Mutational analysis of a nanobody designed against a NadR/Ttd14 AAA domain-containing protein

A tyrosine on a β-strand was the landmark of the site studied on the target, a NadR/Ttd14 AAA domain-containing protein from Chloroflexota. Beside the strand lay a helical surface mixing nonpolar side chains with arginines. All structures and binding effects described here were predicted by computation, and none should be taken as an experimental result.

Target sequence: MKKMATRPGPRIALVGPCVSGKSTLALALQAAGYNARPVSQEHSYVPYMWQRITRPDILIYLDVDYDQAKARRPHIDWGPERLAEQAQRLVHARAHCDLYLDTSGLDADEVRQRVLLFLRAFLGEDGPSDPVDD

Starting nanobody (VHH) sequence: EVQLVESGGGLVQPGRSLTLSCAASGFLVSKNIMGWYRQAPGKQRELVAAIYREATDYADSVKGRFTISRDNAKNSIYLQMNSLRPEDTALYYCARLETYPDQGDDVWGQGTQVTVSS

Computed backbone of the complex, before any changes:
């Protein structure tokens, strides 16, 4: 079986509070050939961790309100004050993102569609990497 | 203050063409993700076409027939609809889609009806 080596595409970092859909979107973008990874900025006391450690070419911020977070995960054991704490850790990322999207009224497919349009606009033909087996 | 006003809808025969227009005020179309959506009776609203910077996207059902464009001087977007089919019958909406923090919700126009019938 022959593997084709690919150049990694531009680095895309996904940030946002818990239950914002970062991991789901990351998987969808990876399936479309993008070099996308979630970054756990909401758990960092260093406001610019995303920038220094990840050095992304594109930063995407996915937001969610508490009511939608609870609807998505009814068994979470934390309240709105936890999201407010995460929002404070995300202030720097929010101010510097290339795309901000409040997911509270959107399903995963709608989020994917909007992000893909944005990425095509920013990255053009150089966005997705060639398919890679395994 | 932010407004979107659609025009250009109407009743047309299958195979004919229409151009929809959307004039924006209170923000620049050139700096925002803009889209055309449609909603047929009893169906969910669906994206028809979108434009951001130099990139465009289309629903599979309209590729090759519809073209979205933007005129920055008139702060407007357009939807050129060719080879219209009865299944294109819908209320068509112009939208500014959220891109930046603190923009608020998506902004929608009032809609313009397109009816494709013999």
């Amino acid at each position: 079986m022959k593997k084709m080596a690919t150049r990694p595409g531009p680095r895309i970092a996904l940030v946002g509070p818990c239950v914002s859909g970062k991991s789901t979107l990351a998987l969808a973008l990876q399936a479309a050939g993008y070099n996308a990874r979630p970054v756990s900025q909401e758990h960092s006391y260093v406001p610019y961790m995303w920038q220094r450690i990840t050095r992304p070419d594109i930063l995407i911020y996915l937001d969610v309100d508490y009511d939608q977070a609870k609807a998505r995960r009814p068994h979470i054991d934390w309240g709105p004050e936890r999201l407010a704490e995460q929002a404070q850790r995300l202030v720097h990322a929010r101010a510097h993102c290339d795309l901000y999207l409040d997911t509270s009224g959107l399903d995963a497919d709608e989020v994917r569609q909007r992000v893909l349009l944005f990425l095509r606009a920013f990255l053009g033909e150089d966005g997705p990497s060639d398919p890679v087996d395994d | 203050e932010v407004q979107l006003v659609e025009s250009g809808g109407g009743l047309v025969q299958p195979g004919r063409s229409l151009t929809l227009s959307c004039a924006a005020s209170g923000f620049l179309v050139s700096k925002n993700i803009m889209g055309w959506y449609r909603q047929a009776p009893g169906k969910q609203r669906e994206l028809v076409a979108a434009i951001y910077r130099e990139a465009t996207d289309y629903a599979d059902s309209v590729k090759g027939r519809f073209t979205i464009s933007r005129d920055n001087a008139k702060n407007s977007i357009y939807l050129q609809m060719n080879s219209l089919r009865p299944e294109d019958t819908a209320l068509y909406y112009c939208a500014r889609l959220e891109t930046y923090p603190d923009q608020g919700d998506d902004v929608w126009g009032q809609g313009t009806q397109v009816t494709v019938s013999s």

Residues were numbered sequentially along each chain, without an antibody numbering scheme. At the start, the binder's CDR2 loop covered the target helix from Leu117 to Phe122. In CDR3, Thr99 paired backbone to backbone with target Tyr100, while binder Asp102 and Asp106 formed salt bridges with target Arg94 and Arg114, respectively. Each round introduced one mutation into the best binder so far, termed the reference.

Round 1 tested Glu98Arg in CDR3, where the glutamate rested against target Tyr100 and hydrogen-bonded to the backbone of target Asp102. Predicted binding was improved, and the variant became the reference. The arginine still touched Tyr100 but gave up the hydrogen bond and lay near the like-charged target Arg94, which lost its salt bridge to binder Asp102. Framework Tyr37 gained a hydrogen bond to target Glu110, which may have compensated, although the local contacts did not explain the gain.

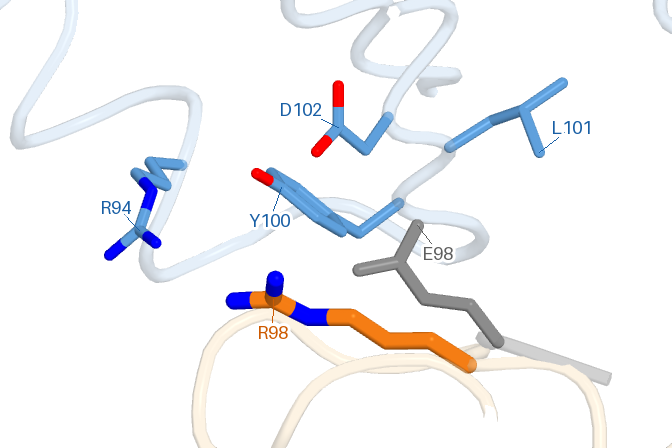
Glu98Arg, with the old side chain in gray, the new one in orange, and target Arg94, Tyr100, Leu101 and Asp102 in blue. Each close-up shows one of several predicted models, with close polar atoms joined by dashes; the text goes by what most predictions agree on, which may be fewer bonds.

Round 2 introduced Ala55Leu in CDR2, at an alanine lying against target Arg120 and Ala121. The mutation was predicted to be severely damaging. The binder could no longer be placed reliably on the target, suggesting that the branched side chain did not fit so close to the helix.

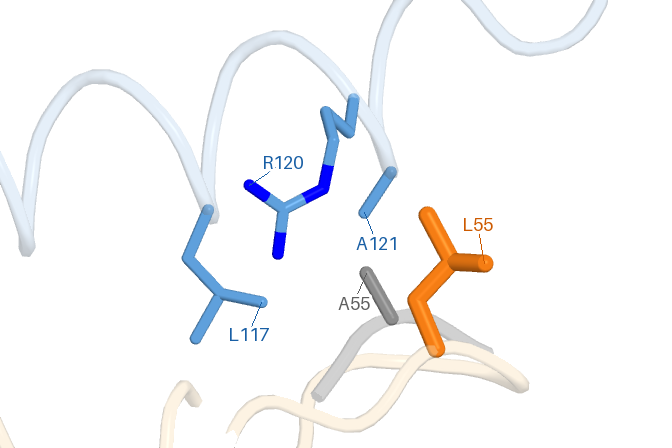
Ala55Leu, shown with target Leu117, Arg120 and Ala121.

In round 3, Ala55Phe put an aromatic ring in place of the same methyl group beside target Arg120 and Ala121. Predicted binding was reduced. The ring touched only Ala121, and the binder shifted, with its Ala50 replacing its Tyr52 against target Leu117. Hydrogen bonds from binder Tyr37 to target Glu110 and from the binder Thr56 backbone to target Arg120 were lost, probably the cost of making room.

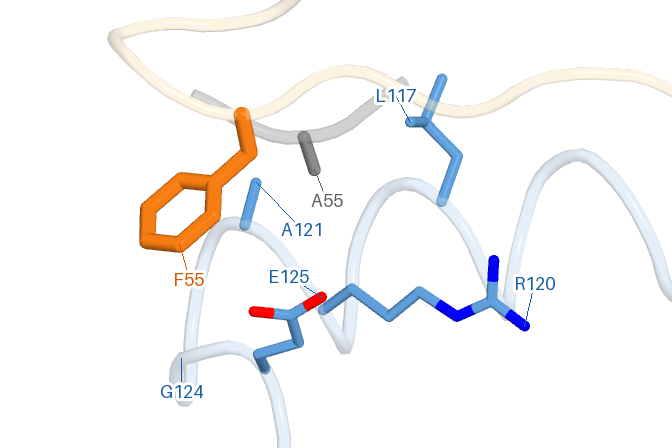
Ala55Phe, shown with target Leu117, Arg120, Ala121, Gly124 and Glu125.

Round 4 examined Ala55Tyr, again at the contact with target Arg120 and Ala121. It was predicted to be damaging. The tyrosine met target Ala121 and Gly124, binder Ala50 again took over from Tyr52 at target Leu117, and binder Tyr37 lost its bond to target Glu110. The added reach apparently did not offset the disturbance.

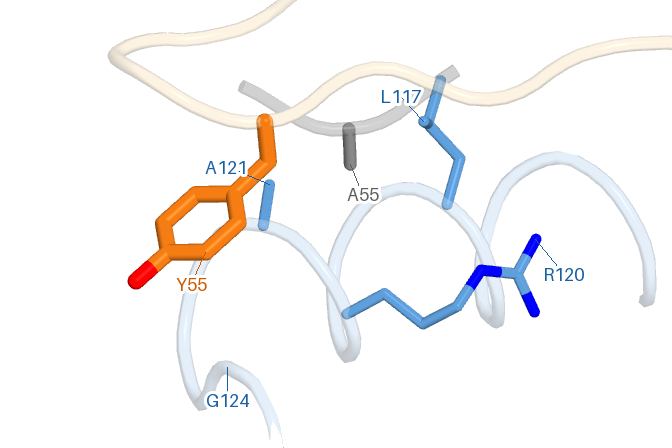
Ala55Tyr beside target Leu117, Arg120, Ala121 and Gly124.

Round 5 made Arg98Lys in CDR3, replacing the arginine that lay on target Tyr100 near target Arg94. Predicted binding was reduced, and arginine was retained. Lysine kept the Tyr100 contact without the close approach to Arg94. Positive charge alone therefore seemed insufficient, and the flat guanidinium group of arginine may have suited the aromatic ring better.

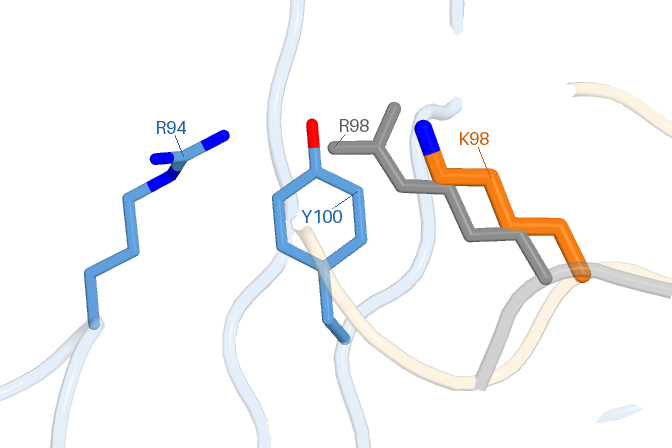
Arg98Lys beside target Arg94 and Tyr100.

In round 6, Asp57Ile replaced a CDR2 aspartate that leaned on target Arg120 and formed a salt bridge with it. The mutation was predicted to be advantageous and joined Glu98Arg in the reference. Isoleucine settled against target Gln113 and Leu117. An exposed salt bridge competes with water and often contributes little, so covering the helix surface may have been worth more.

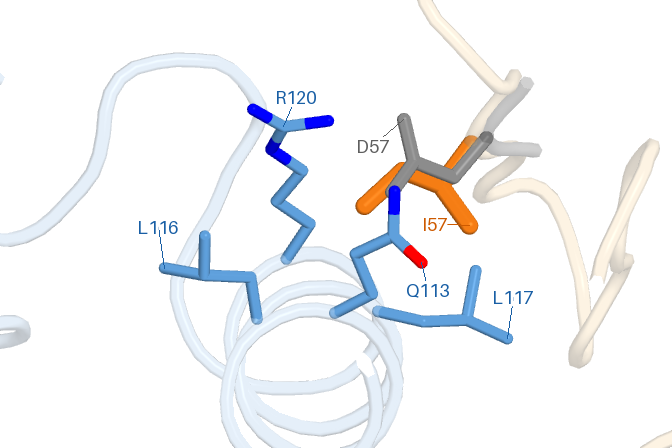
Asp57Ile, shown with target Gln113, Leu116, Leu117 and Arg120.

Round 7 applied Ala55Trp to the new reference, whose alanine still touched target Arg120 and Ala121. Predicted binding was greatly reduced. Tryptophan kept those contacts and added a hydrogen bond to the Arg120 backbone, but binder Tyr37 lost a hydrogen bond to target Arg114. The bulky ring probably altered how the rest of the binder was seated.

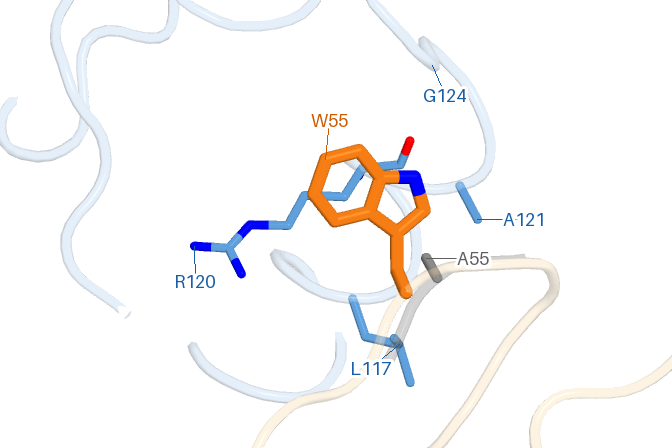
Ala55Trp beside target Leu117, Arg120, Ala121 and Gly124.

Round 8 tested Pro101Lys in CDR3, where the proline nestled among target Arg94, Cys97 and Tyr100. This was predicted to be damaging. Lysine stayed against Arg94 and Tyr100 but exchanged Cys97 for target Ala95. A long, positively charged side chain was plausibly a poor neighbor for Arg94.

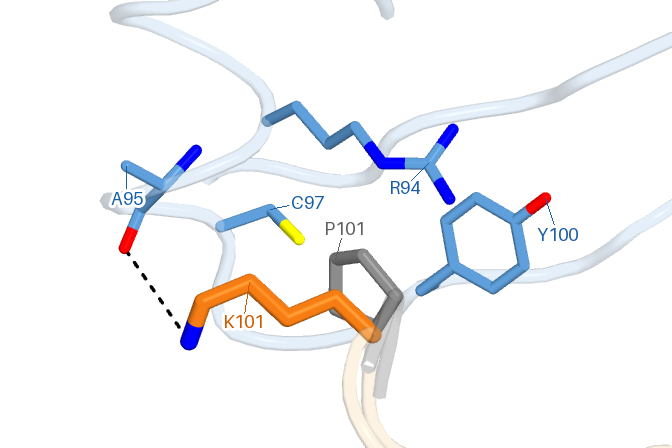
Pro101Lys, shown with target Arg94, Ala95, Cys97 and Tyr100.

Round 9 repeated Ala55Tyr, now alongside binder Ile57, at the alanine facing target Arg120 and Ala121. Predicted binding was sharply reduced. Tyrosine preserved the local contacts, yet the bond from binder Tyr37 to target Arg114 disappeared, as it had with tryptophan. Bulk here again appeared to carry a cost elsewhere in the interface.

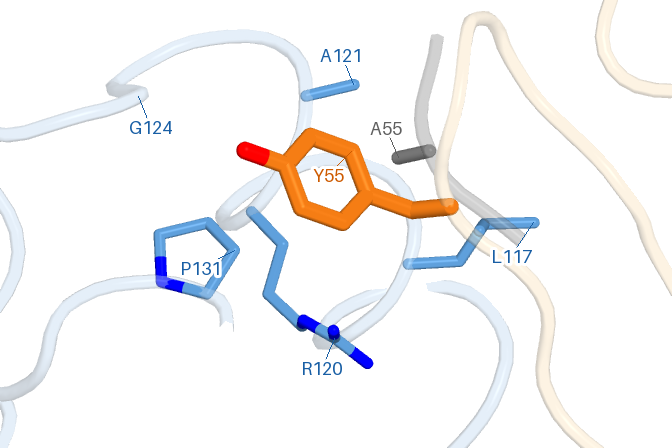
Ala55Tyr, shown with target Leu117, Arg120, Ala121, Gly124 and Pro131.

In round 10, Tyr58Pro changed a CDR2 residue that only grazed target Gln113. The mutation was predicted to be damaging. Proline made no persistent contact, and the neighboring binder Ile57 parted from Gln113. Because proline restricts the backbone and lacks an amide hydrogen, it may have distorted the segment that presented Ile57.

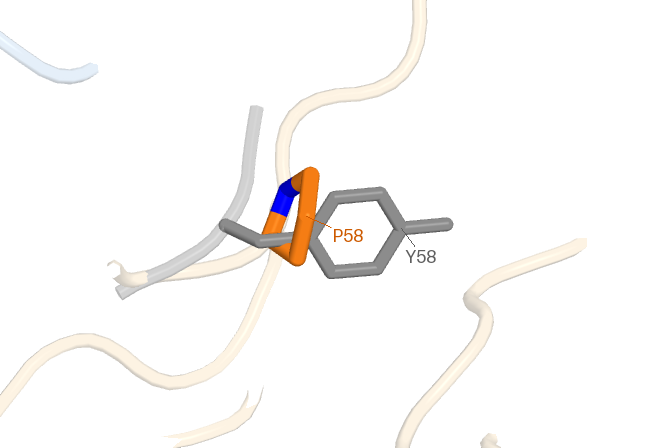
Tyr58Pro, with the old binder superimposed on the new pose and no target residue near enough to be drawn.

Round 11 introduced Ile57Thr at the CDR2 contact with target Gln113 and Leu117. Predicted binding was essentially unchanged, and isoleucine stayed in the reference. Threonine touched only Leu117, suggesting that a smaller β-branched residue sufficed if it reached that leucine.

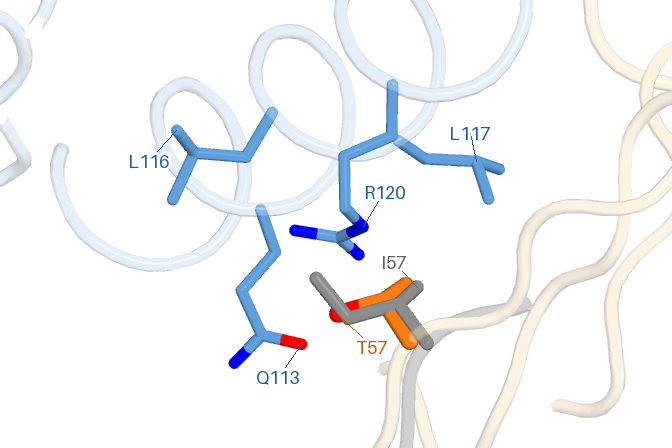
Ile57Thr beside target Gln113, Leu116, Leu117 and Arg120.

Round 12 examined Pro101Asn at the proline bordered by target Arg94, Cys97 and Tyr100. It was predicted to be tolerated but was not adopted. Asparagine lay against Arg94 alone and hydrogen-bonded to it, while binder Thr99 gained contact with target Phe118. These gains may have balanced the lost packing, and the rigidity of proline appeared dispensable.

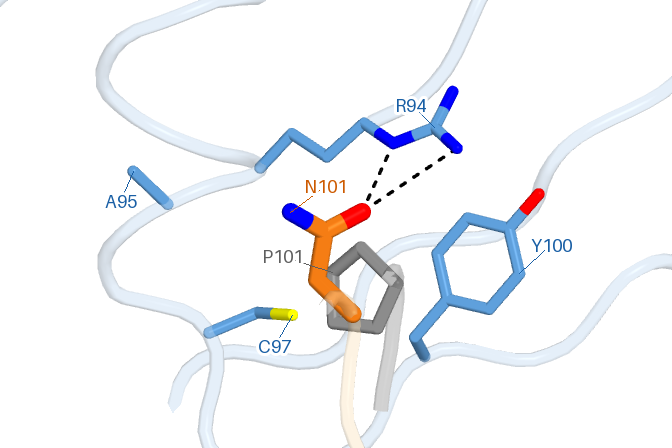
Pro101Asn beside target Arg94, Ala95, Cys97 and Tyr100.

Round 13 made Ile33Leu in CDR1, where isoleucine had only marginal contact with target Leu99 and Leu117. Predicted binding was about unchanged, so the reference stood. Leucine made fuller contact with Leu117, which seemingly added little by itself.

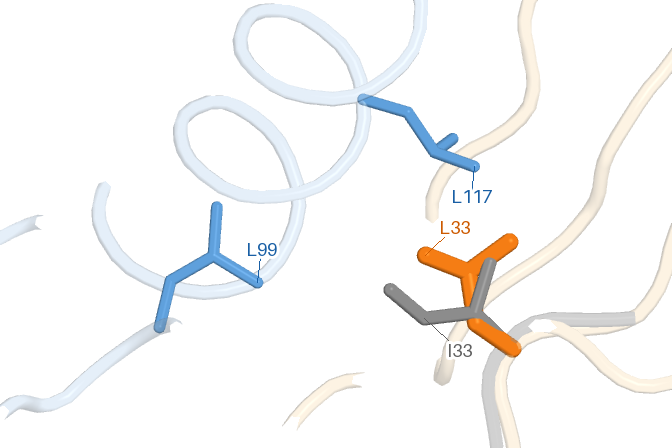
Ile33Leu, shown with target Leu99 and Leu117.

In round 14, Ile33Met replaced the same isoleucine at the fringe of target Leu99 and Leu117. Predicted binding was greatly improved, and the mutation was carried forward. Methionine lay against both Leu117 and Phe118 of the target. Its longer, unbranched side chain probably filled nonpolar space beyond the reach of isoleucine or leucine, and sulfur commonly interacts well with aromatic rings.

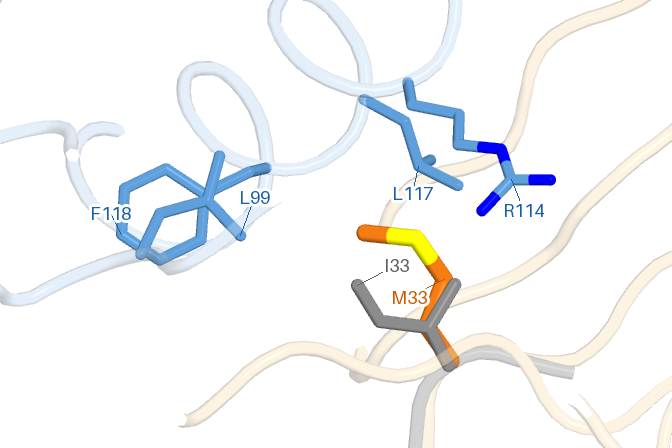
Ile33Met, shown with target Leu99, Arg114, Leu117 and Phe118.

Round 15 tested Thr56Met in CDR2, where the threonine backbone hydrogen-bonded to target Arg120. The mutation was predicted to be tolerated, without displacing the reference. Methionine merely brushed target Leu117 and Arg120, and the hydrogen bond was absent, implying that this bond was not critical.

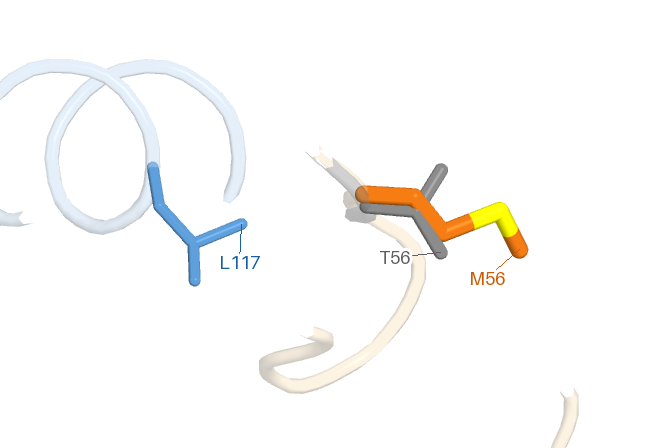
Thr56Met beside target Leu117.

Round 16 introduced Glu54Ile at a CDR2 position with no lasting target contact. Predicted binding was effectively unchanged, and glutamate was kept. Isoleucine likewise found no partner, and the backbone bond from binder Thr56 to target Arg120 was lost, again at little apparent cost.

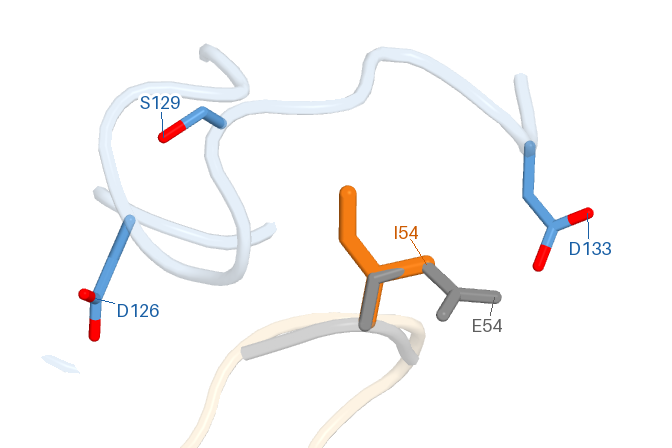
Glu54Ile, shown with target Asp126, Ser129 and Asp133.

In round 17, Thr99Ile altered the CDR3 residue that touched target Leu99 and paired with the backbone of target Tyr100. It was predicted to be tolerated and was not carried forward. Isoleucine preserved both interactions, presumably because it shares the branched shape of threonine and the hydrogen bonding involved only main-chain atoms.

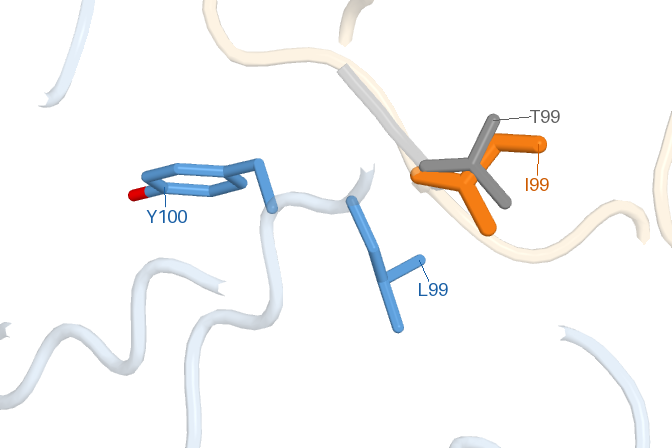
Thr99Ile beside target Leu99 and Tyr100.

Round 18 examined Arg53Leu in CDR2, where the arginine of the reference rested on target Ala121. Predicted binding was practically unchanged, and the reference was retained. Leucine made the same contact, which suggested that the charge mattered little.

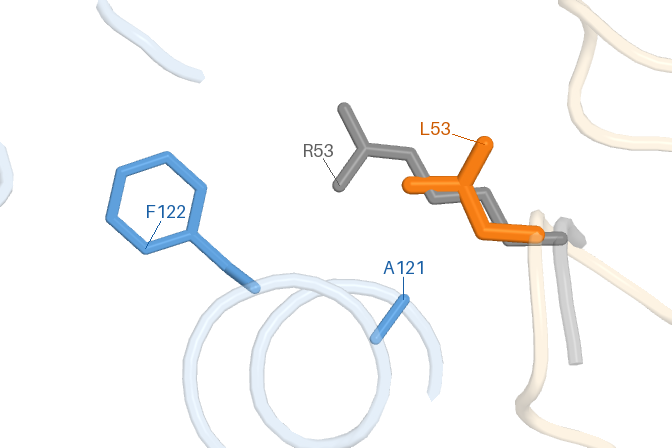
Arg53Leu, shown with target Ala121 and Phe122.

The best design overall combined Ile33Met, Asp57Ile and Glu98Arg. Its interface was modelled with confidence, and its predicted binding was greatly improved over the start.

Final nanobody sequence: EVQLVESGGGLVQPGRSLTLSCAASGFLVSKNMMGWYRQAPGKQRELVAAIYREATIYADSVKGRFTISRDNAKNSIYLQMNSLRPEDTALYYCARLRTYPDQGDDVWGQGTQVTVSS

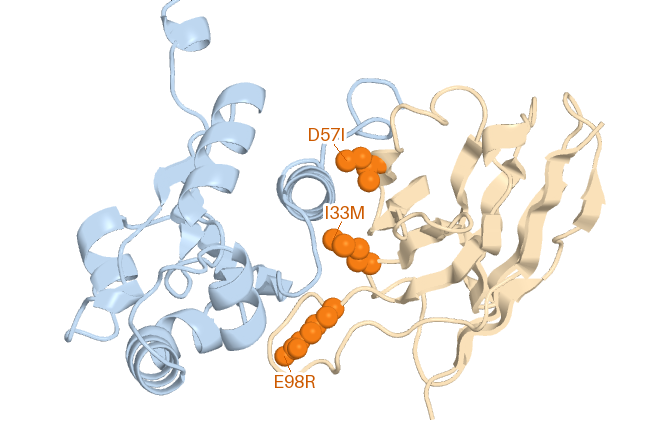
The whole final complex, with the target in pale blue, the binder in pale orange and the side chains that differ from the start as orange spheres.

Taken together, the predictions favored a binder that covered target Leu117 and Phe118, using methionine at position 33 alongside Tyr52, with isoleucine or threonine in place of aspartate at 57. Along the target strand, they favored arginine over glutamate or lysine at binder position 98, a backbone pairing made by threonine or isoleucine at 99, and proline or asparagine at 101. The final model also had hydrogen bonds from binder Tyr37 to target Glu110 and Arg114 and a salt bridge from binder Asp106 to Arg114, although neither binder residue was varied. Binder positions 53, 54 and 56 accepted the nonpolar replacements tried, without benefit. The predictions argued against lysine at 101, proline at 58 and, most consistently, bulk at 55, where alanine against target Arg120 and Ala121 outperformed every larger residue tested.